Point mutations in a minibinder designed against a Bacillales lipoprotein

Target sequence (a lipoprotein from Bacillales, possibly a single domain of it): MKKILPLLLFTILTLTACTETTDNTKNKVTDNKTTNYNYEFIGESEHWEAEYIYQGTETTRKNDKGVISYSNKDNYELVLKFKGSLKELSSMKKLEYSFKTNSSSGESKAEFPEPPKERVFTSRGSSEGGAKVDKDEVIQVHVKWNESEESFELHNKKK

Starting minibinder (91 residues): MLDFEVESYEVLSEDDDSTSYRVTLRIRVNGRPLTQALEVSAVGSRSSAETDDGDPVTISDARLDRRDGKPYLFVTVRVNDEPPVTREFEL

Modelled complex:
């Protein structure tokens, strides 16, 4: 018999939410302001196109001593798509790619014992308490595959 | 003053002889918290970020290794130009 169903139950909320106000006895900051944001940065080079999907929440609070604090909670997904020929894709043995914002960076490496069959490569991350990526920021992407390499910029798709 | 610990982890994939996790680290720099989640496998991962106060924090190596059949996470963190600190965690 086929074991077709074991994967369908995985849909776990990776926790959008440690978020409720569990007890009303917690500090009642009337100056708590929350802003949600969702940016999509895109760009391309001769052999690659990429999308950096960035979303999160920025909170500004004023405590009972008048001190103002801010916090940022975000996540990203970098989606990288190879635009070269199928022959070039089937000869790919190594892939390294990185992104860099004004305040952060990430790097991924892969080696393929057999050539990839899909053109799309993704990586994900998140943070809380780090600096926010600005909506007008330019994100640098660098891609190296086999002996080739390209660099390009991502710009906010909107505006 | 640098301190960091694994806040949580979840398995992303299991294949023949490879496994990957999403690991959430809680990092404290001079009492200021920074939480970062990243994907980790036997091939090391790297990332960097600045805290809200502008302190650069680099995770220069985050990788999985097995010891006596148990998965261990090795994490190396550097803050500013201070010496890096490596810790291991049994997952």
């Amino acid at each position: 018999m086929k074991k077709i169903l074991p994967l369908l139950l995985f849909t776990i909320l990776t926790l959008t939410a440690c978020t409720e106000t569990t007890d009303n006895t917690k500090n009642k900051v009337t100056d708590n302001k929350t802003t949600n944001y969702n940016y999509e940065f895109i760009g391309e080079s001769e052999h690659w196109e990429a999308e950096y999907i960035y979303q999160g929440t920025e909170t500004t609070r004023k405590n009972d001593k008048g001190v103002i604090s801010y916090s940022n909670k975000d996540n990203y997904e970098l989606v990288l798509k190879f635009k070269g020929s199928l022959k070039e894709l089937s000869s790919m043995k190594k892939l390294e790619y990185s992104f860099k914002t004004n305040s952060s960076s990430g790097e991924s490496k892969a080696e393929f014992p057999e050539p990839p069959k899909e053109r799309v490569f993704t990586s994900r991350g998140s943070s809380e308490g780090g600096a926010k990526v600005d909506k007008d920021e330019v994100i640098q992407v660098h891609v190296k595959w086999n002996e080739s390499e390209e660099s390009f910029e991502l710009h906010n798709k909107k505006k | 003053m640098l301190d960091f610990e694994v806040e949580s982890y979840e398995v992303l994939s299991e294949d023949d002889d490879s496994t990957s996790y999403r690991v959430t680290l809680r990092i404290r720099v001079n009492g200021r918290p920074l939480t970062q989640a990243l994907e980790v496998s036997a091939v090391g991962s790297r990332s960097s970020a600045e805290t809200d106060d502008g302190d650069p924090v680099t995770i220069s190596d985050a990788r999985l290794d097995r010891r006596d059949g148990k998965p261990y996470l090795f994490v190396t963190v550097r803050v500013n130009d201070e010496p890096p600190v490596t810790r291991e965690f049994e997952l």

The site considered here consisted mainly of the target's strand segments Ser104 to Lys109 and Thr122 to Glu128, with part of a strand around Asp74. Loop residues Asn102, Ser103 and Gly129 to Ala131 bordered them. This target surface was rich in serine and glycine, with scattered charges.

Every binding effect and structure described here was predicted by computation, and none was measured. Each step introduced a mutation into the running best, initially the starting binder, which could not be placed reliably on the target.

Step 1, p.Glu39Phe, put an aromatic ring in strand 3 of the binder, where the glutamate had no assignable partner. The variant underperformed in silico and was dropped. Its placement was also uncertain, so contacts offered no explanation.

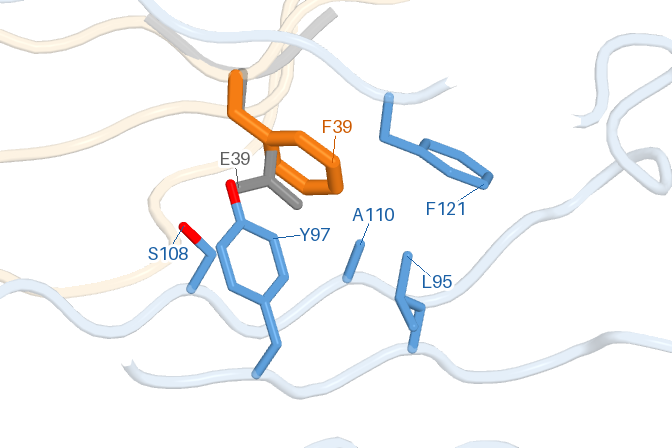
Binder p.Glu39Phe (old side chain gray, superposed on the new pose; new side chain orange), with target residues in blue, including Leu95, Tyr97 and Phe121. In every panel, a dashed line is a polar contact in that particular model; the text counts only contacts that most of the models share.

Step 2, p.Gln36Glu, added a negative charge to the same strand, again at a residue without defined contacts. It was predicted to be damaging, and the starting design remained the running best. No dependable pose emerged from which to infer a cause.

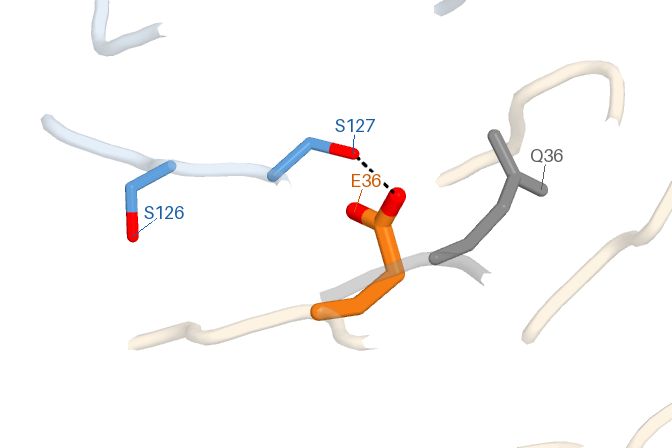
Binder p.Gln36Glu with target Ser126 and Ser127.

Step 3, p.Glu50Tyr, replaced a strand 4 glutamate that likewise had no established partner. This variant outperformed the start by a wide margin in silico and became the running best. The binder now adopted a defined pose, with Tyr50 forming backbone-to-backbone hydrogen bonds to target Ser103 and Ala131 and resting against that serine. Since backbone bonds do not require tyrosine, the ring probably helped by covering the small serine or by favoring an extended strand.

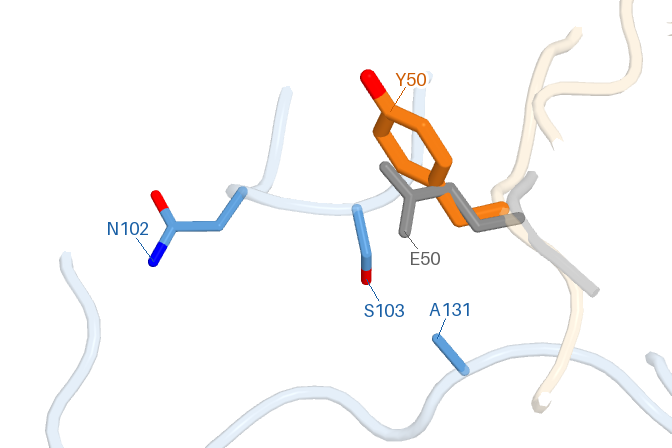
Binder p.Glu50Tyr with target Asn102, Ser103 and Ala131, the previous binder superposed on the new pose.

In step 4, p.Ser47Ala removed the hydroxyl from a strand 4 residue that only grazed target Ser105 and Gly106. The change was predicted to be severely damaging, and serine was retained. Alanine made the same marginal contacts, leaving the loss unexplained. Light contact with the target evidently did not make a position safe to change.

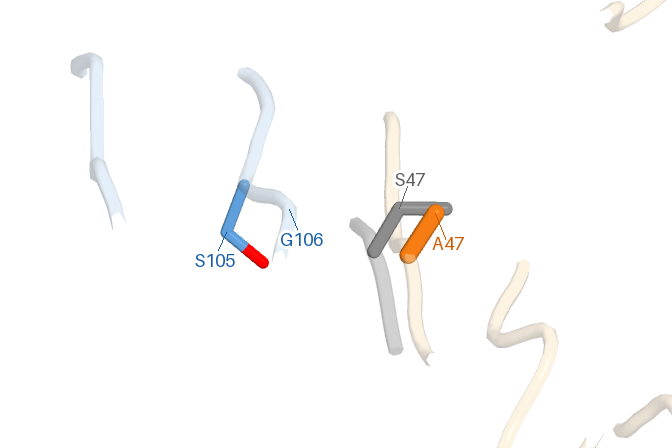
Binder p.Ser47Ala beside target Ser105 and Gly106.

Step 5 introduced p.Ala49Arg in strand 4, where alanine scarcely reached target Ser103 and Ser104. Predicted to be advantageous, it joined Tyr50 in the running best. Arg49 formed a salt bridge with target Asp74, lay against target Ser104 and Gly130, and hydrogen-bonded to target Ser127 and the backbone of target Ala131. The long, positive side chain presumably helped by reaching acidic and polar partners unavailable to a methyl group.

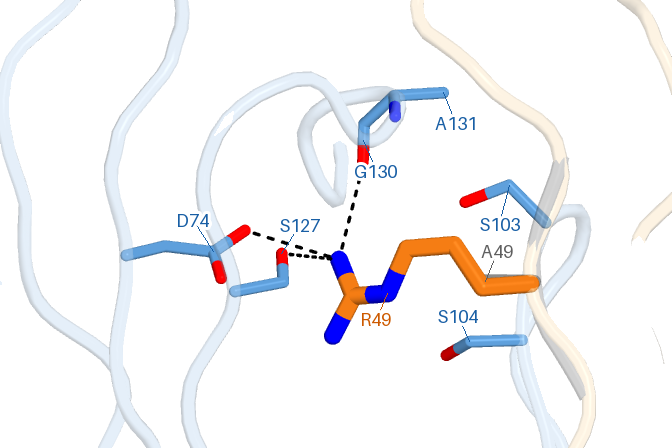
Binder p.Ala49Arg among target residues including Asp74, Ser104, Ser127, Gly130 and Ala131.

Step 6, p.Ser41Asp, altered a binder loop residue with no persistent target contact. It was predicted to be tolerated, without gain, and was not carried forward. The aspartate merely brushed target Lys109, suggesting that the opposite charges did not engage closely enough to matter.

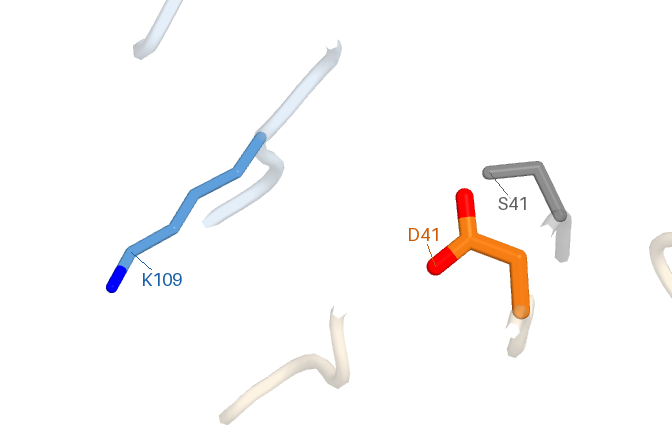
Binder p.Ser41Asp with target Lys109.

In step 7, p.Ala37Ile enlarged a strand 3 residue whose backbone was hydrogen-bonded to that of target Ser126. The variant performed about as well as the running best in silico, and alanine stayed. Isoleucine preserved the bond and added packing against the serine, while binder Thr35 and Gln36 gained hydrogen bonds to target Ser127. However, binder Glu39 lost its packing with target Arg124, and binder Arg49 its bond to target Ser127, so gains and losses may have cancelled.

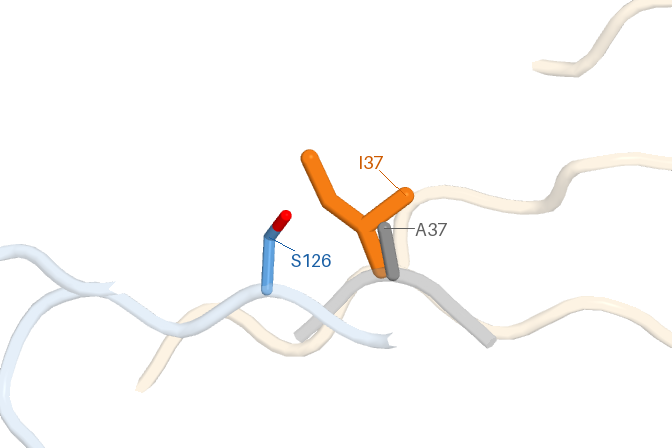
Binder p.Ala37Ile beside target Ser126.

Step 8, p.Gln36Leu, replaced a polar strand 3 side chain in faint contact with target Ser126 and Ser127. The leucine variant outperformed the running best in silico and took its place. Leu36 settled against target Ser127, although binder Arg49 lost its hydrogen bond to the backbone of target Ala131. Nonpolar packing seemed to suit this position, a reading compatible with the earlier glutamate result, though that came from a binder without a defined pose.

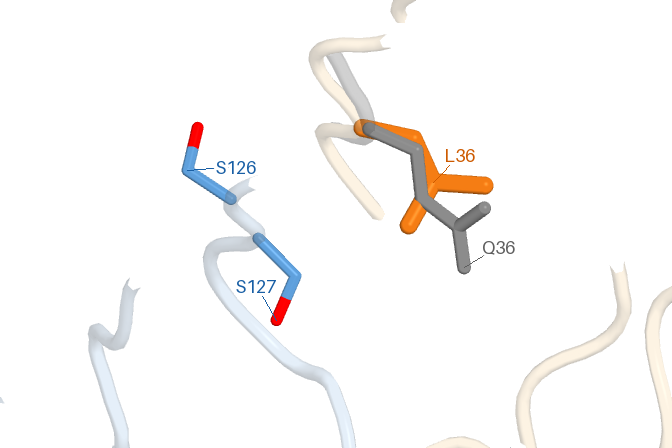
Binder p.Gln36Leu with target Ser126 and Ser127.

Step 9, p.Asp52Asn, neutralized a loop residue that lay against target Gly129 and shared a backbone hydrogen bond with it. The variant underperformed markedly in silico and was discarded. The binder took a different pose, with Asn52 contacting target Ser104 and Gly130 and hydrogen-bonding to the backbone of target Ala131. As the two side chains are similar in shape, the carboxylate may have helped maintain the earlier arrangement, although it had no salt bridge to the target.

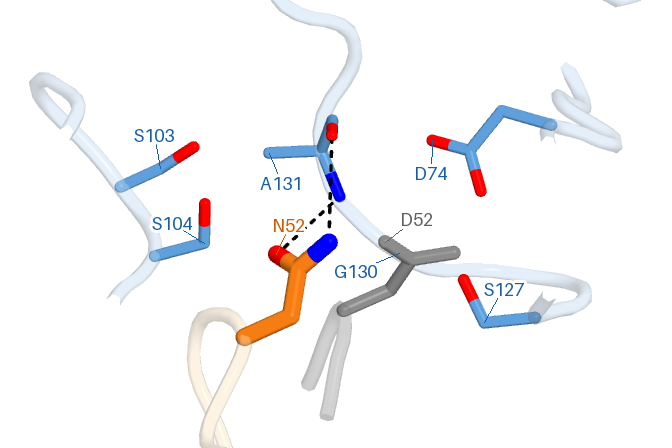
Binder p.Asp52Asn with target residues including Ser104, Gly130 and Ala131, the previous binder superposed on the new pose.

In step 10, p.Glu39Tyr replaced a glutamate that now packed against target Arg124 and formed a salt bridge with it. A strongly damaging effect was predicted, so Glu39 was kept. The pose changed, and tyrosine lay against target Ala131 instead. Losing the charge pair plausibly removed an anchor that aligned strand 3. Phenylalanine had also been unfavorable here, though before any such pairing could be seen.

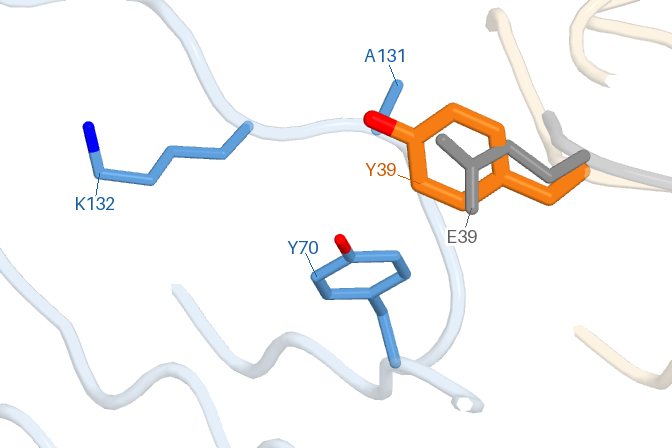
Binder p.Glu39Tyr with target Tyr70, Ala131 and Lys132, the previous binder superposed on the new pose.

Step 11, p.Arg49Lys, exchanged the arginine that paired with target Asp74 and contacted target Ser104, Ser127 and Gly130. The exchange was predicted to be tolerated but offered no advantage, and arginine remained. Lysine kept the salt bridge and the packing with target Gly130, lost the packing and hydrogen bond with the two serines, and bonded to the backbone of target Ala131. A positive charge on a long side chain thus appeared to be the important feature.

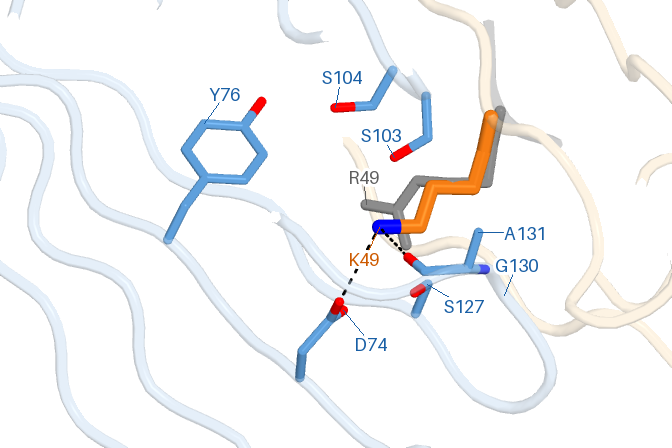
Binder p.Arg49Lys among target residues including Asp74, Ser104, Ser127, Gly130 and Ala131.

Step 12, p.Leu34Asp, placed a short acidic residue in strand 3, where leucine rested on target Gly129. In silico it greatly underperformed the running best and was rejected. The binder could no longer be positioned reliably, perhaps because a carboxylate, which is costly to remove from water, substituted poorly for a nonpolar cover over glycine.

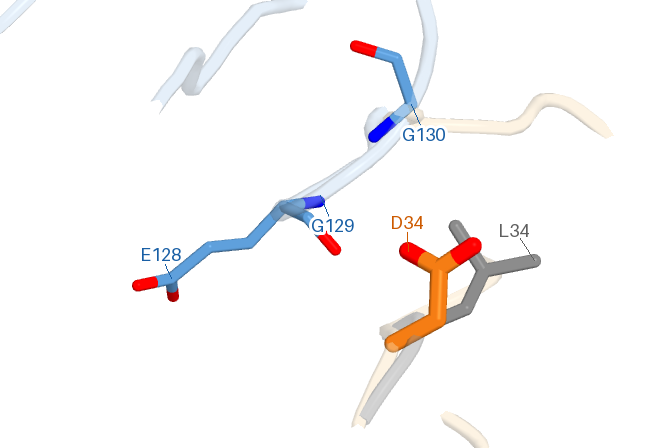
Binder p.Leu34Asp, superposed on the earlier pose, with target Glu128, Gly129 and Gly130.

Step 13, p.Leu34Tyr, put an aromatic residue at the same contact with target Gly129. This too was predicted to be highly damaging, and Leu34 stayed. Again no trustworthy pose was obtained. Together, the two substitutions suggested that the contact depended on the size and aliphatic character of leucine.

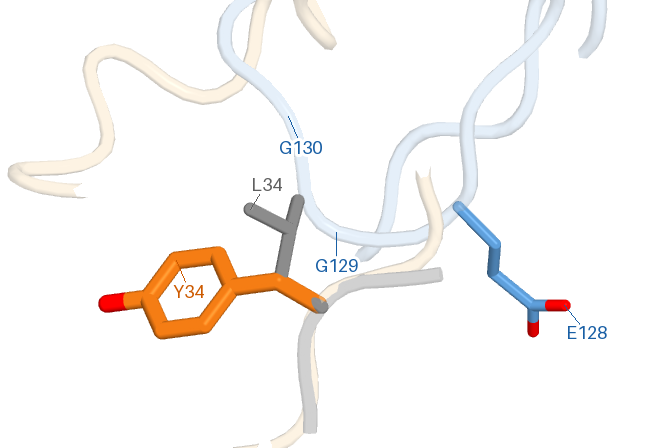
Binder p.Leu34Tyr, superposed on the earlier pose, with target Glu128, Gly129 and Gly130.

In step 14, p.Thr51Glu changed a strand 4 residue that lightly skimmed target Gly129, Gly130 and Ala131. The variant underperformed heavily in silico and was set aside. With no defined pose, the cause remained uncertain. Glutamate may have been too long or too charged to sit beside the target loop, or the binder may have needed threonine's preference for strands.

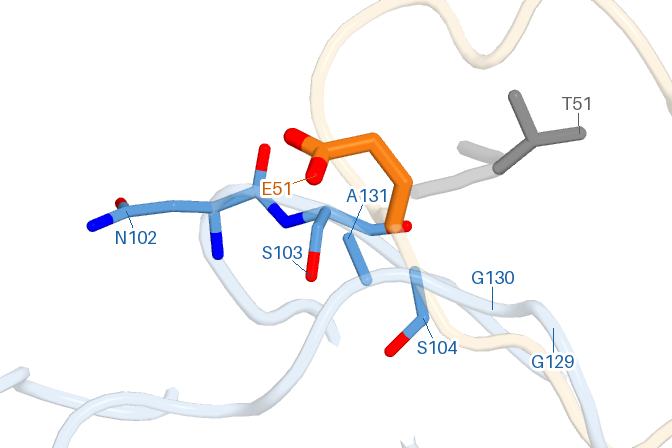
Binder p.Thr51Glu, superposed on the earlier pose, with target Asn102 to Ser104 and Gly129 to Ala131.

Step 15, p.Ser48Gln, lengthened a strand 4 residue that hydrogen-bonded to target Ser105 through both backbone and side chain. The predicted effect was neutral, and serine was retained. Glutamine kept only the backbone pairing, while elsewhere binder Arg22 no longer sat close to the like-charged target Arg124. Either the side-chain bond contributed little, or reduced repulsion may have offset its loss.

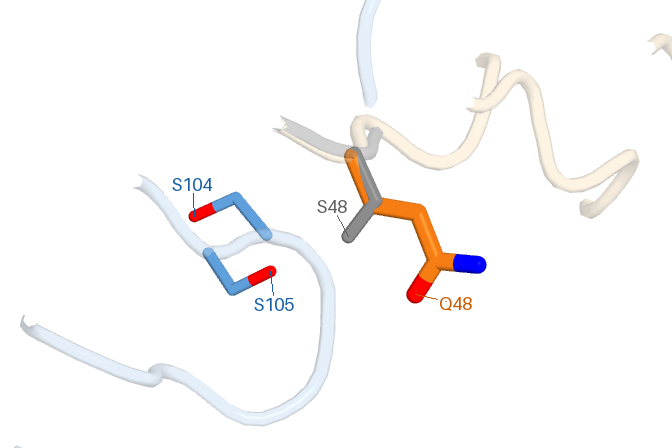
Binder p.Ser48Gln beside target Ser104 and Ser105.

Step 16, p.Ala37Gln, placed a polar side chain where alanine paired with the backbone of target Ser126. Predicted to be tolerated and no more, it left the running best unchanged. Glutamine maintained the pairing and added a hydrogen bond to the same serine. Since alanine, isoleucine and glutamine fared alike, this position probably contributed mainly through its backbone.

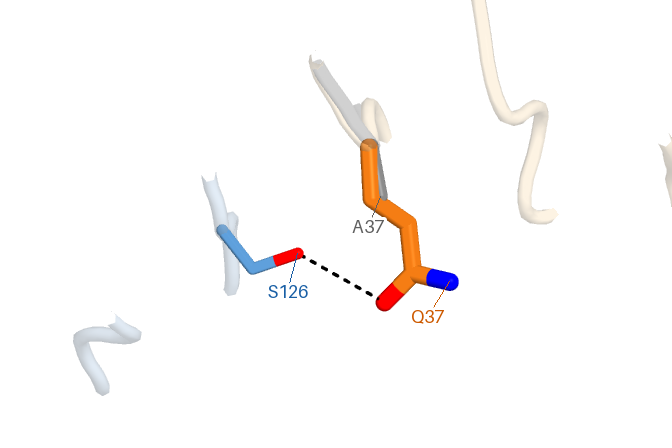
Binder p.Ala37Gln with target Ser126, the previous binder superposed on the new pose.

The best design overall carried p.Gln36Leu, p.Ala49Arg and p.Glu50Tyr. It far outperformed the start in silico, and its interface was predicted with confidence.

Final minibinder: MLDFEVESYEVLSEDDDSTSYRVTLRIRVNGRPLTLALEVSAVGSRSSRYTDDGDPVTISDARLDRRDGKPYLFVTVRVNDEPPVTREFEL

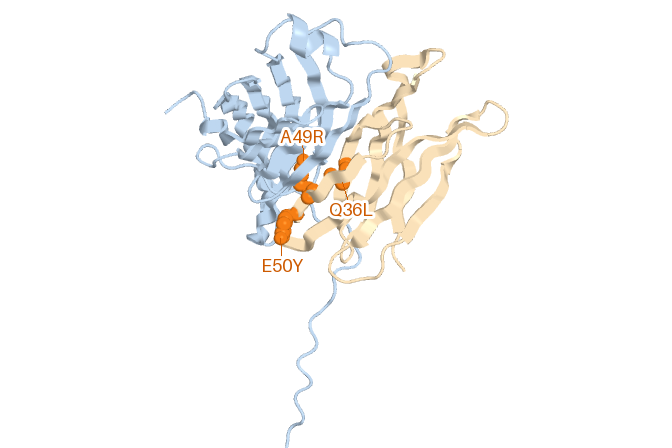
The whole final complex, with the target pale blue, the binder pale orange and side chains that differ from the start as orange spheres.

Overall, the predictions favored a binder that paired its backbone with this serine- and glycine-rich surface. In strand 3, binder Thr35 and Ala37 paired with target Glu128 and Ser126, respectively. In strand 4 and the following loop, binder Arg46, Ser48, Tyr50 and Asp52 paired in turn with target Glu107, Ser105, Ser103 together with Ala131, and Gly129. The preferred binder side chains were tyrosine at 50, leucine at 34 and 36, a long positive residue at 49 facing target Asp74, and glutamate at 39 facing target Arg124. Binder Arg46 also formed a salt bridge with target Glu107, and binder Val43 lay against target Lys109, but neither was varied.

The predictions disfavored aromatic residues at binder position 39, aspartate or tyrosine at 34, glutamate at 36 or 51, and even the conservative replacement of Ser47 by alanine or Asp52 by asparagine. Binder positions 37, 41 and 48 accepted the substitutions tried, but those brought no gain in predicted binding.